Reading a nanobody interface one substitution at a time

The target is a DUF222 domain-containing protein from an unclassified Mycobacterium, and the binder is a nanobody. Experimental measurements play no part here: the structures and the binding effects are all computational predictions, and whether any of these designs really binds is unknown.

Target sequence: MNVSQVSQVTQKLQVARNLVAQGWIAGGHVSLGTDGLRRYCARGALNKAFFGRATSQAEMTPDDELRLAQRLLAEAMHGSVLDGSDATAIRHAISTWNDSRAGRNPKAHVLAAFDMAIAECQRLEAHAE

Starting nanobody: EVKLVESGGGLVQPGGSLRLSCAASGSISSFNSEGWYRQTPGKQRDLVADILDSGRRNYGDSVKGRFTISRDNTKNTVYLQMNSLKPEDTAVYYCYGIDDFDPLYWGQGTQVTVSS

In silico complex, binder last:
Amino acid sequence: MNVSQVSQVTQKLQVARNLVAQGWIAGGHVSLGTDGLRRYCARGALNKAFFGRATSQAEMTPDDELRLAQRLLAEAMHGSVLDGSDATAIRHAISTWNDSRAGRNPKAHVLAAFDMAIAECQRLEAHAE
Amino acid sequence: EVKLVESGGGLVQPGGSLRLSCAASGSISSFNSEGWYRQTPGKQRDLVADILDSGRRNYGDSVKGRFTISRDNTKNTVYLQMNSLKPEDTAVYYCYGIDDFDPLYWGQGTQVTVSS
């Protein structure tokens, strides 16, 4: 991927992070919060950033940019290098991790994963040509 | 264009039951989520219940165990079964849906009054 493509992935991850910061959910892609604002799971937020909506058929055949974003986020969530060749497994890993957040502030865990993915994408951007 | 129409509101005694319906019509594909809000005079609106695209259902704390949300996909209709009604359940109830193209739709509201 060239530097322009990697820069777009960084930007999309940041947009998705901001959507989760606005409102987070488990068990669905998007819902309406008590404040009238939309709430997203991590996967729904990423889809919104890429496609303008929380669900899309295009997610099932992801391009290189979306595949990179999904892999970096899943790796940040699980704390390990993952095989990015199975995009379906990567998407399920994101959803399973998102939905299993426990404790008082599960949103903070998801935001931290986005921050780690963004930082890694920025390192890749610095080395892309 | 999607249109949501609520029905089933009315006057009921404390301890009674009502079933609200929210029928969707128009050029609709599917909803990512659907739910019910209520607005009492002089108070902030409350999320009553929702049903998400995974099928997960969520309820506000004040209605848990008394209200049940359900969906009939053959009729494009979402129901709110309200049991053991209390005077504090008195409100205008609004249904909403978030389309899979991400627009948010609201119904016009139906009045529920719980009074002796």

Residues are numbered sequentially along each chain as shown. The starting design sits across a target strand running from V30 to Y40, the glycine-rich loop before it (A26 to H29) and a second loop around R53. In the model, the binder's CDR1 places N32 and S33 near the target's V30, S31 and T55. CDR2 covers the glycine loop with L52, D53, S54 and R56. CDR3 brings Y96, I98 and L104 to the greasy residues V30 and L32, while D102 pairs with the basic residues R38 and K48. Framework residues Y37 and W106 also rest on the target's L32. This design is the first baseline. Each mutant below is compared with the baseline of its moment, and it is worth guessing before reading each answer.

1. Q: True or false: compared with the baseline, L104I, a leucine-to-isoleucine substitution in CDR3, changes binding to the target very little? A: True, by prediction, and the baseline stays as it is. L104 rests against the target's L32. Isoleucine keeps that contact and also touches the target's R38. The two side chains are similar in size and equally greasy, which probably explains why the swap is tolerated.

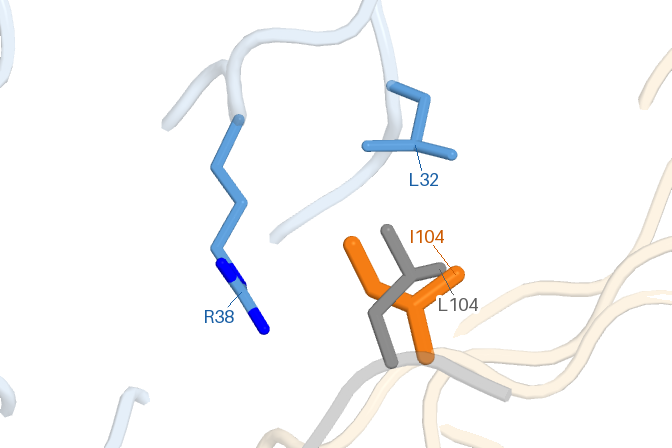
Close-up of L104I, with the old side chain in gray, the new one in orange and the target's L32 and R38 in blue. These views use one predicted model apiece and draw its polar contacts as dashes; the description keeps to bonds found in a majority of the models.

2. Q: Does P103N, which replaces a CDR3 proline with asparagine, damage binding to the target? A: It doesn't; predicted binding improves, and N103 joins the baseline. The residue itself offers few clues, since both proline and asparagine only graze the target's R38. The visible change is next door, where the binder's D102 gains a hydrogen bond to the backbone of the target's A54. The benefit may therefore be indirect, through a polar contact made by a neighbor.

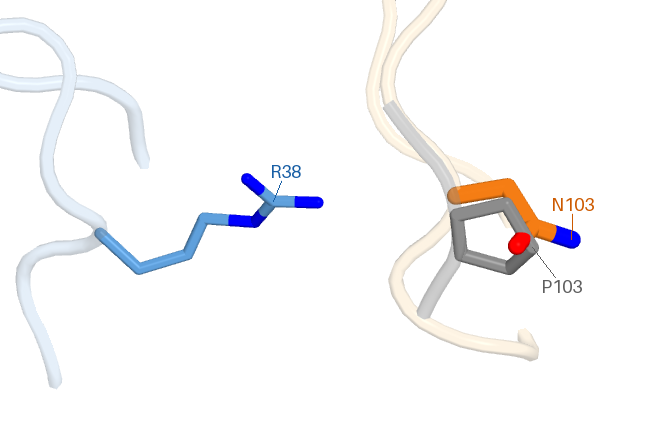
Close-up of P103N beside the target's R38.

3. Q: Does L52H, a leucine-to-histidine substitution in CDR2, weaken binding? A: Yes, it is predicted to, and the baseline keeps L52. Leucine lies against the target's G27 and G28. Histidine holds on to G28 and reaches S31, but loses G27. Nearby, the binder's S33 gives up its hydrogen bond to the V30 backbone and its contact with S31, and D53 loses touch with G28. A more polar ring seems to suit this spot less well than a greasy side chain.

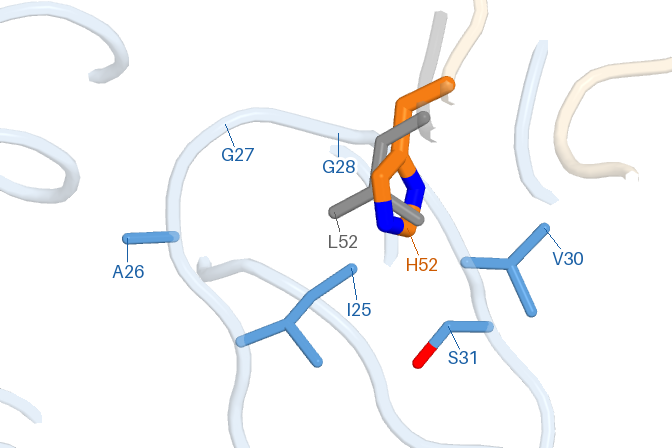
Close-up of L52H with the target's I25, A26, G27, G28, V30 and S31.

4. Q: Does D100E, which lengthens an acidic side chain in CDR3, weaken the interaction between the binder and the target? A: No, the interaction is predicted to tighten, and E100 enters the baseline. D100 has only marginal contact with the target's R53 and T55. E100 forms a salt bridge with R53, and its backbone hydrogen-bonds to the same residue. The extra length of glutamate, with its charge unchanged, is a plausible reason, although the binder's D50 also gains a salt bridge with the target's R39.

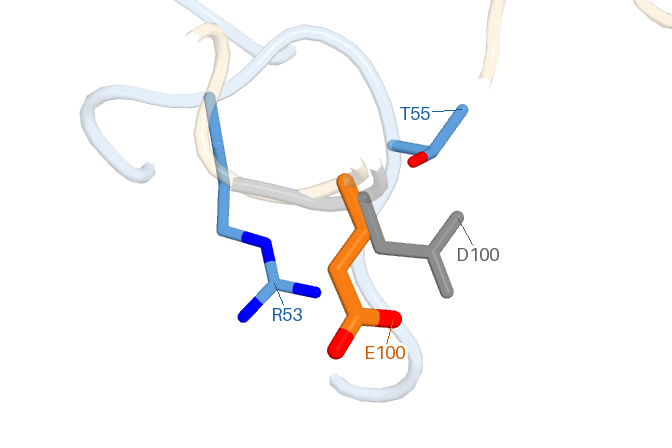
Close-up of D100E with the target's R53 and T55.

5. Q: True or false: compared with the baseline, I98Y, an isoleucine-to-tyrosine substitution in CDR3, changes binding to the target very little? A: False; predicted binding deteriorates sharply, and the baseline keeps I98. Isoleucine nestles against the target's V30, S31 and L32. The model cannot place the tyrosine with any confidence, so there are no new contacts to interpret. The likeliest reading is that a larger, more polar side chain does not fit where a compact greasy one does.

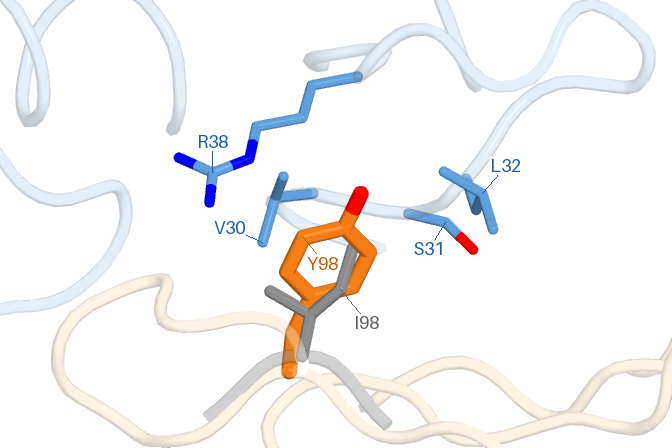
Close-up of I98Y with the target's V30, S31, L32 and R38.

6. Q: Does F101Y, which adds a hydroxyl to a CDR3 phenylalanine, damage binding to the target? A: It doesn't; predicted binding is stable, and the baseline keeps F101. Phenylalanine lies against the target's R53, and tyrosine does the same. The aromatic ring is common to both, so the added hydroxyl appears to bring neither a gain nor a penalty.

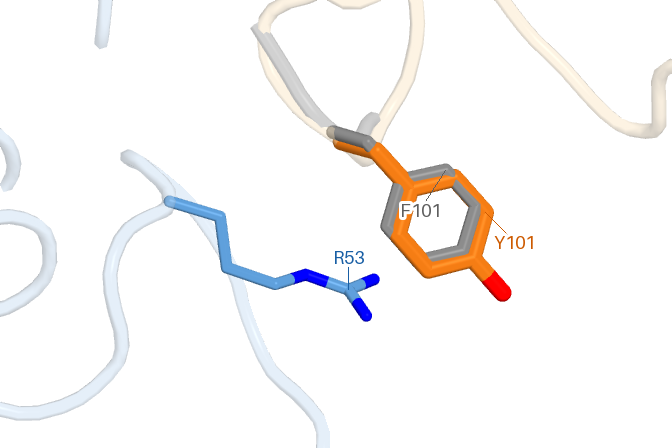
Close-up of F101Y against the target's R53.

7. Q: Does S54G, which strips the side chain from a CDR2 serine, weaken binding? A: No, predicted binding looks unaffected, and the baseline keeps S54. The serine side chain touches the target's G27 and hydrogen-bonds to its backbone. Glycine loses both contacts but keeps the backbone-to-backbone hydrogen bond with G27. The binder's D50 also loses its salt bridge with the target's R39. The surviving backbone bond may be enough to hold this edge.

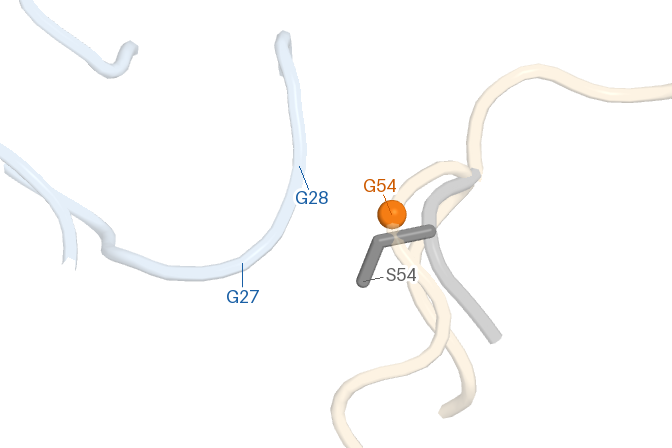
Close-up of S54G with the target's G27 and G28.

8. Q: Does the double substitution N32L in CDR1 and D102T in CDR3 weaken the interaction between the binder and the target? A: No, the interaction is predicted to tighten, and both changes enter the baseline. N32 touches the target's V30 and hydrogen-bonds to T55; L32 simply packs against both. D102 has a salt bridge with the target's K48 and hydrogen bonds to Y40 and the A54 backbone. T102 trades these for a hydrogen bond to K48 and contact with V30, Y40 and K48, while its backbone still bonds to R38. E100 shifts its backbone hydrogen bond from R53 to A54, and D50 loses its salt bridge with R39. Less polar side chains may suit this patch, but the two changes arrive together, so neither can be credited alone.

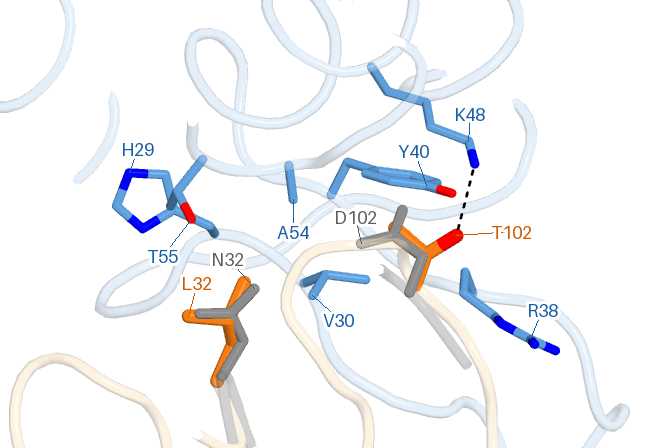
Close-up of N32L and D102T with the target's H29, V30, R38, Y40, K48, A54 and T55.

9. Q: True or false: compared with the baseline, Y96D, a tyrosine-to-aspartate substitution in CDR3, changes binding to the target very little? A: False; predicted binding deteriorates, and the baseline keeps Y96. Tyrosine covers the target's L32, whereas aspartate has almost no contact with it. The framework residue Y37 also loses its hydrogen bond to the T34 backbone. A small, charged side chain is probably a poor partner for a greasy leucine.

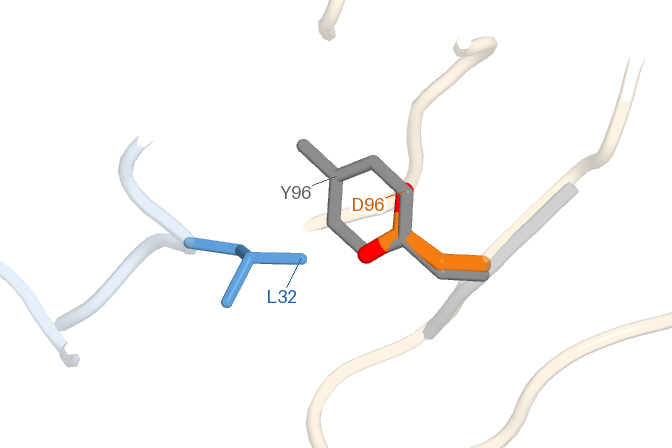
Close-up of Y96D beside the target's L32.

10. Q: Does R56H, an arginine-to-histidine substitution in CDR2, damage binding to the target? A: It doesn't; predicted binding is stable, and the baseline keeps R56. Arginine rests on the target's A26 and G27. The shorter histidine gives up A26 but stays on G27. The contact with A26 therefore seems to contribute little.

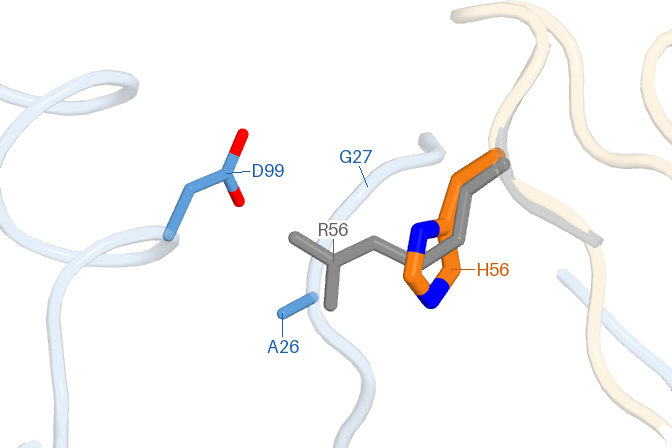
Close-up of R56H with the target's A26, G27 and D99.

11. Q: Does E100T, which removes the acidic group from CDR3 position 100, weaken binding? A: No, predicted binding looks unaffected, and the baseline keeps E100. Threonine loses the salt bridge and the packing with the target's R53, and Y37 again loses its bond to the T34 backbone. What remains is the backbone-to-backbone hydrogen bond with A54. In this baseline the charge pairing with R53 appears dispensable, which tempers any simple account of why D100E helps earlier.

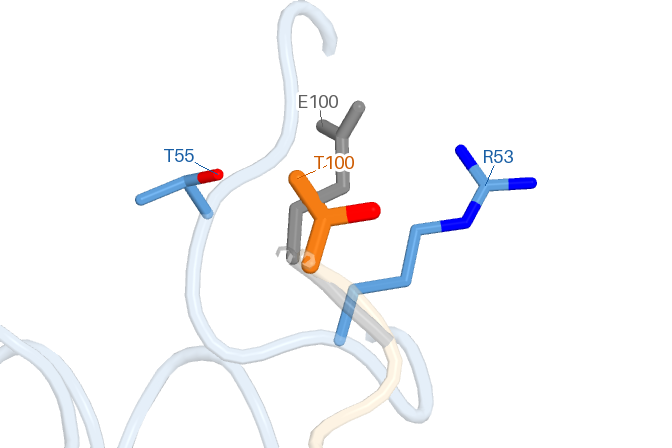
Close-up of E100T with the target's R53 and T55.

12. Q: Does L32Y, which puts tyrosine in place of the CDR1 leucine, weaken the interaction between the binder and the target? A: Yes, it is predicted to weaken the interaction severely, and the baseline keeps the binder's L32. Leucine packs against the target's V30 and T55. Tyrosine stays on T55 and adds a hydrogen bond to it, but loses V30, and the neighboring S33 drops its bond to the V30 backbone. The larger, more polar side chain seems a poor exchange for greasy contact with V30.

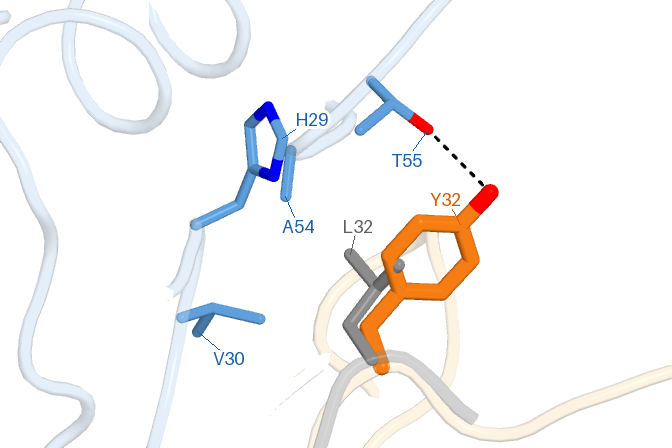
Close-up of L32Y with the target's H29, V30, A54 and T55.

13. Q: True or false: compared with the baseline, D53G, which removes an aspartate side chain in CDR2, changes binding to the target very little? A: False; predicted binding deteriorates, and the baseline keeps D53. Aspartate packs on the target's G28 and H29 and hydrogen-bonds to both the side chain and the backbone of H29. Glycine has no side chain to do any of this and only brushes G27 and G28. The lost polar contacts with H29 are the likely cause.

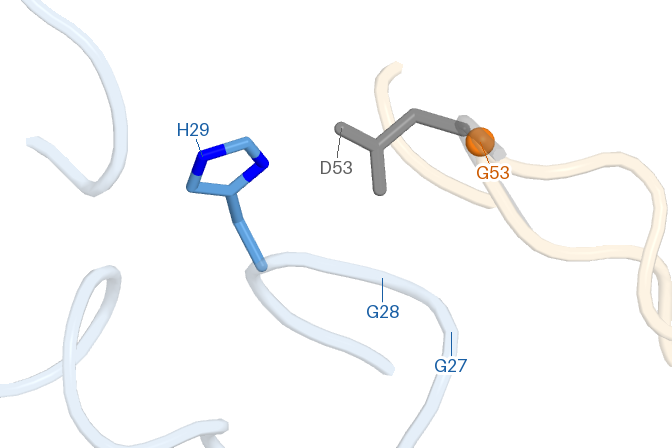
Close-up of D53G with the target's G27, G28 and H29.

14. Q: Does F101L, a phenylalanine-to-leucine substitution in CDR3, damage binding to the target? A: It doesn't; predicted binding is stable, and the baseline keeps F101. Leucine still lies against the target's R53, although the backbone hydrogen bond from position 101 to K48 disappears. Since F101Y is also neutral, a bulky side chain covering R53 seems sufficient, and it need not be aromatic.

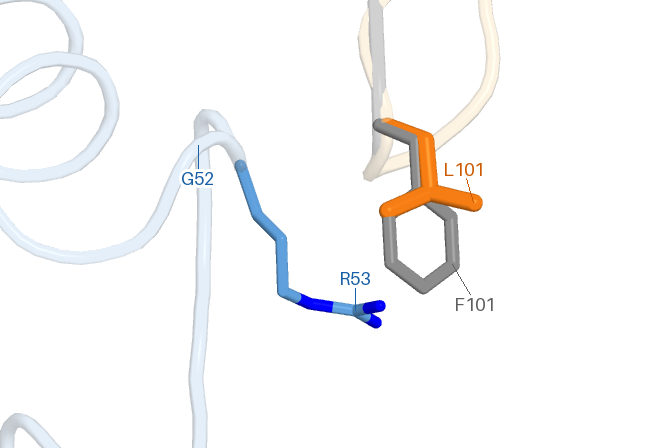
Close-up of F101L with the target's G52 and R53.

15. Q: Does D50S, an aspartate-to-serine substitution in CDR2, weaken binding? A: Yes, it is predicted to, and the baseline keeps D50. The contacts do not explain why: neither aspartate nor serine holds a steady contact with the target in this baseline. The loss of a negative charge could matter, but that is only a guess.

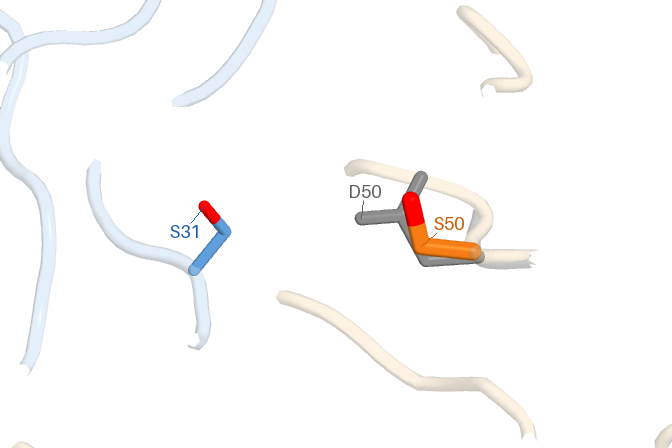
Close-up of D50S near the target's S31.

16. Q: Does T102F, which places a large aromatic ring in CDR3, weaken the interaction between the binder and the target? A: Yes, it is predicted to weaken the interaction greatly, and the baseline keeps T102. Phenylalanine actually touches more of the target, adding G52, R53 and A54 to V30, Y40 and K48. It loses the hydrogen bond to K48, however, and its neighbors shift: the binder's L32 swaps T55 for A54, and S33 leaves S31. The ring is probably too bulky for this spot, a reminder that more contact is not always better.

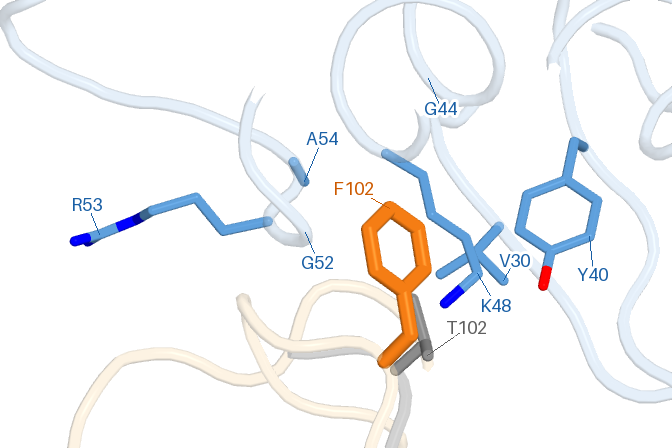
Close-up of T102F with the target's V30, Y40, G44, K48, G52, R53 and A54.

17. Q: True or false: compared with the baseline, S33T, a serine-to-threonine substitution in CDR1, changes binding to the target very little? A: True, by prediction, and the baseline keeps S33. Both side chains hydrogen-bond to the backbone of the target's V30 and pack on S31. Threonine retains the hydroxyl, and its one extra methyl group seems to be accommodated without gain or loss.

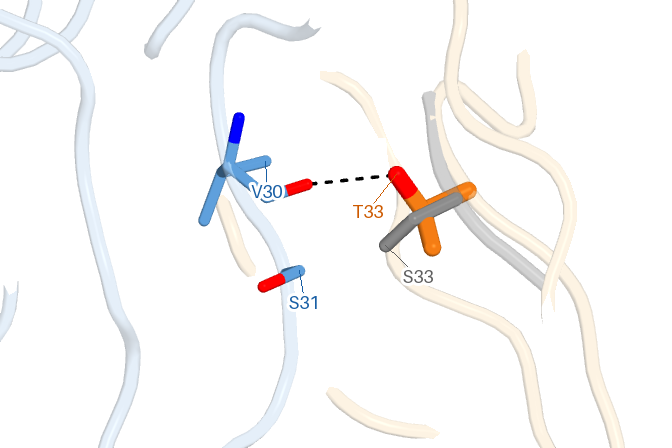
Close-up of S33T with the target's V30 and S31.

18. Q: Does S54G, tried earlier and now repeated with L32 and T102 in place, damage binding to the target? A: It doesn't; predicted binding is again stable, and the baseline keeps S54. Glycine once more loses the side-chain contacts with the target's G27 and keeps the backbone-to-backbone bond. This time D53 also loses its contact with G28. The same result in two baselines suggests that the serine side chain adds little here.

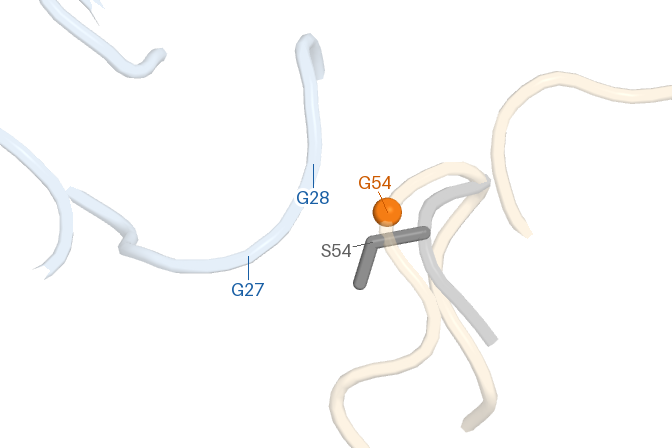
Close-up of S54G, in the later baseline, with the target's G27 and G28.

The best design overall is therefore the baseline carrying N32L, D100E, D102T and P103N, and it is predicted to bind far better than the starting nanobody.

Final nanobody: EVKLVESGGGLVQPGGSLRLSCAASGSISSFLSEGWYRQTPGKQRDLVADILDSGRRNYGDSVKGRFTISRDNTKNTVYLQMNSLKPEDTAVYYCYGIDEFTNLYWGQGTQVTVSS

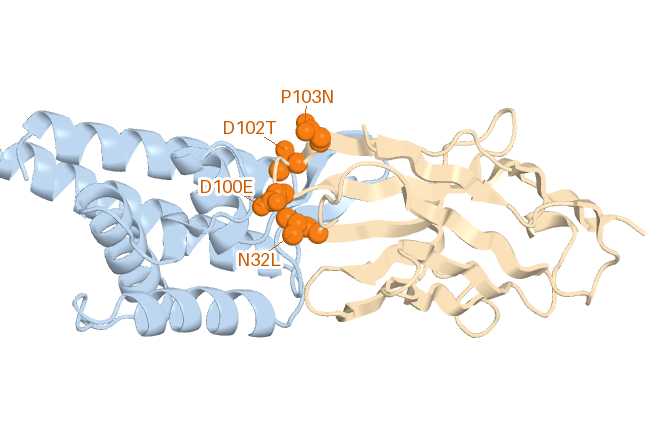
The whole final complex, with the target in pale blue, the binder in pale orange and the side chains that differ from the start as orange spheres.

What does this target want from a binder? The predictions favor greasy side chains over the target's V30 and L32: isoleucine at 98, tyrosine at 96, and leucine at 104, where isoleucine serves equally well. Leucine at 52 suits the glycine loop better than histidine. At 32, leucine is clearly favored over tyrosine, but its advantage over asparagine is seen only alongside D102T.

Polar groups matter at particular points. Aspartate at 53 should stay for H29, and position 33 needs a small hydroxyl side chain, either serine or threonine. Aspartate at 50 is also worth keeping, for reasons the contacts leave open. Threonine at 102 is far better than phenylalanine, while its edge over aspartate is again tied to the paired change. Asparagine at 103 is favored over proline. At 100, glutamate improves on aspartate in an early baseline, yet threonine matches it later, so the salt bridge with R53 looks optional.

Positions 54, 56 and 101 tolerate the changes tried and leave room for adjustment. The things to avoid are a charge facing the target's L32, tyrosine at 32 or 98, a large ring at 102, and the loss of the side chain at 53.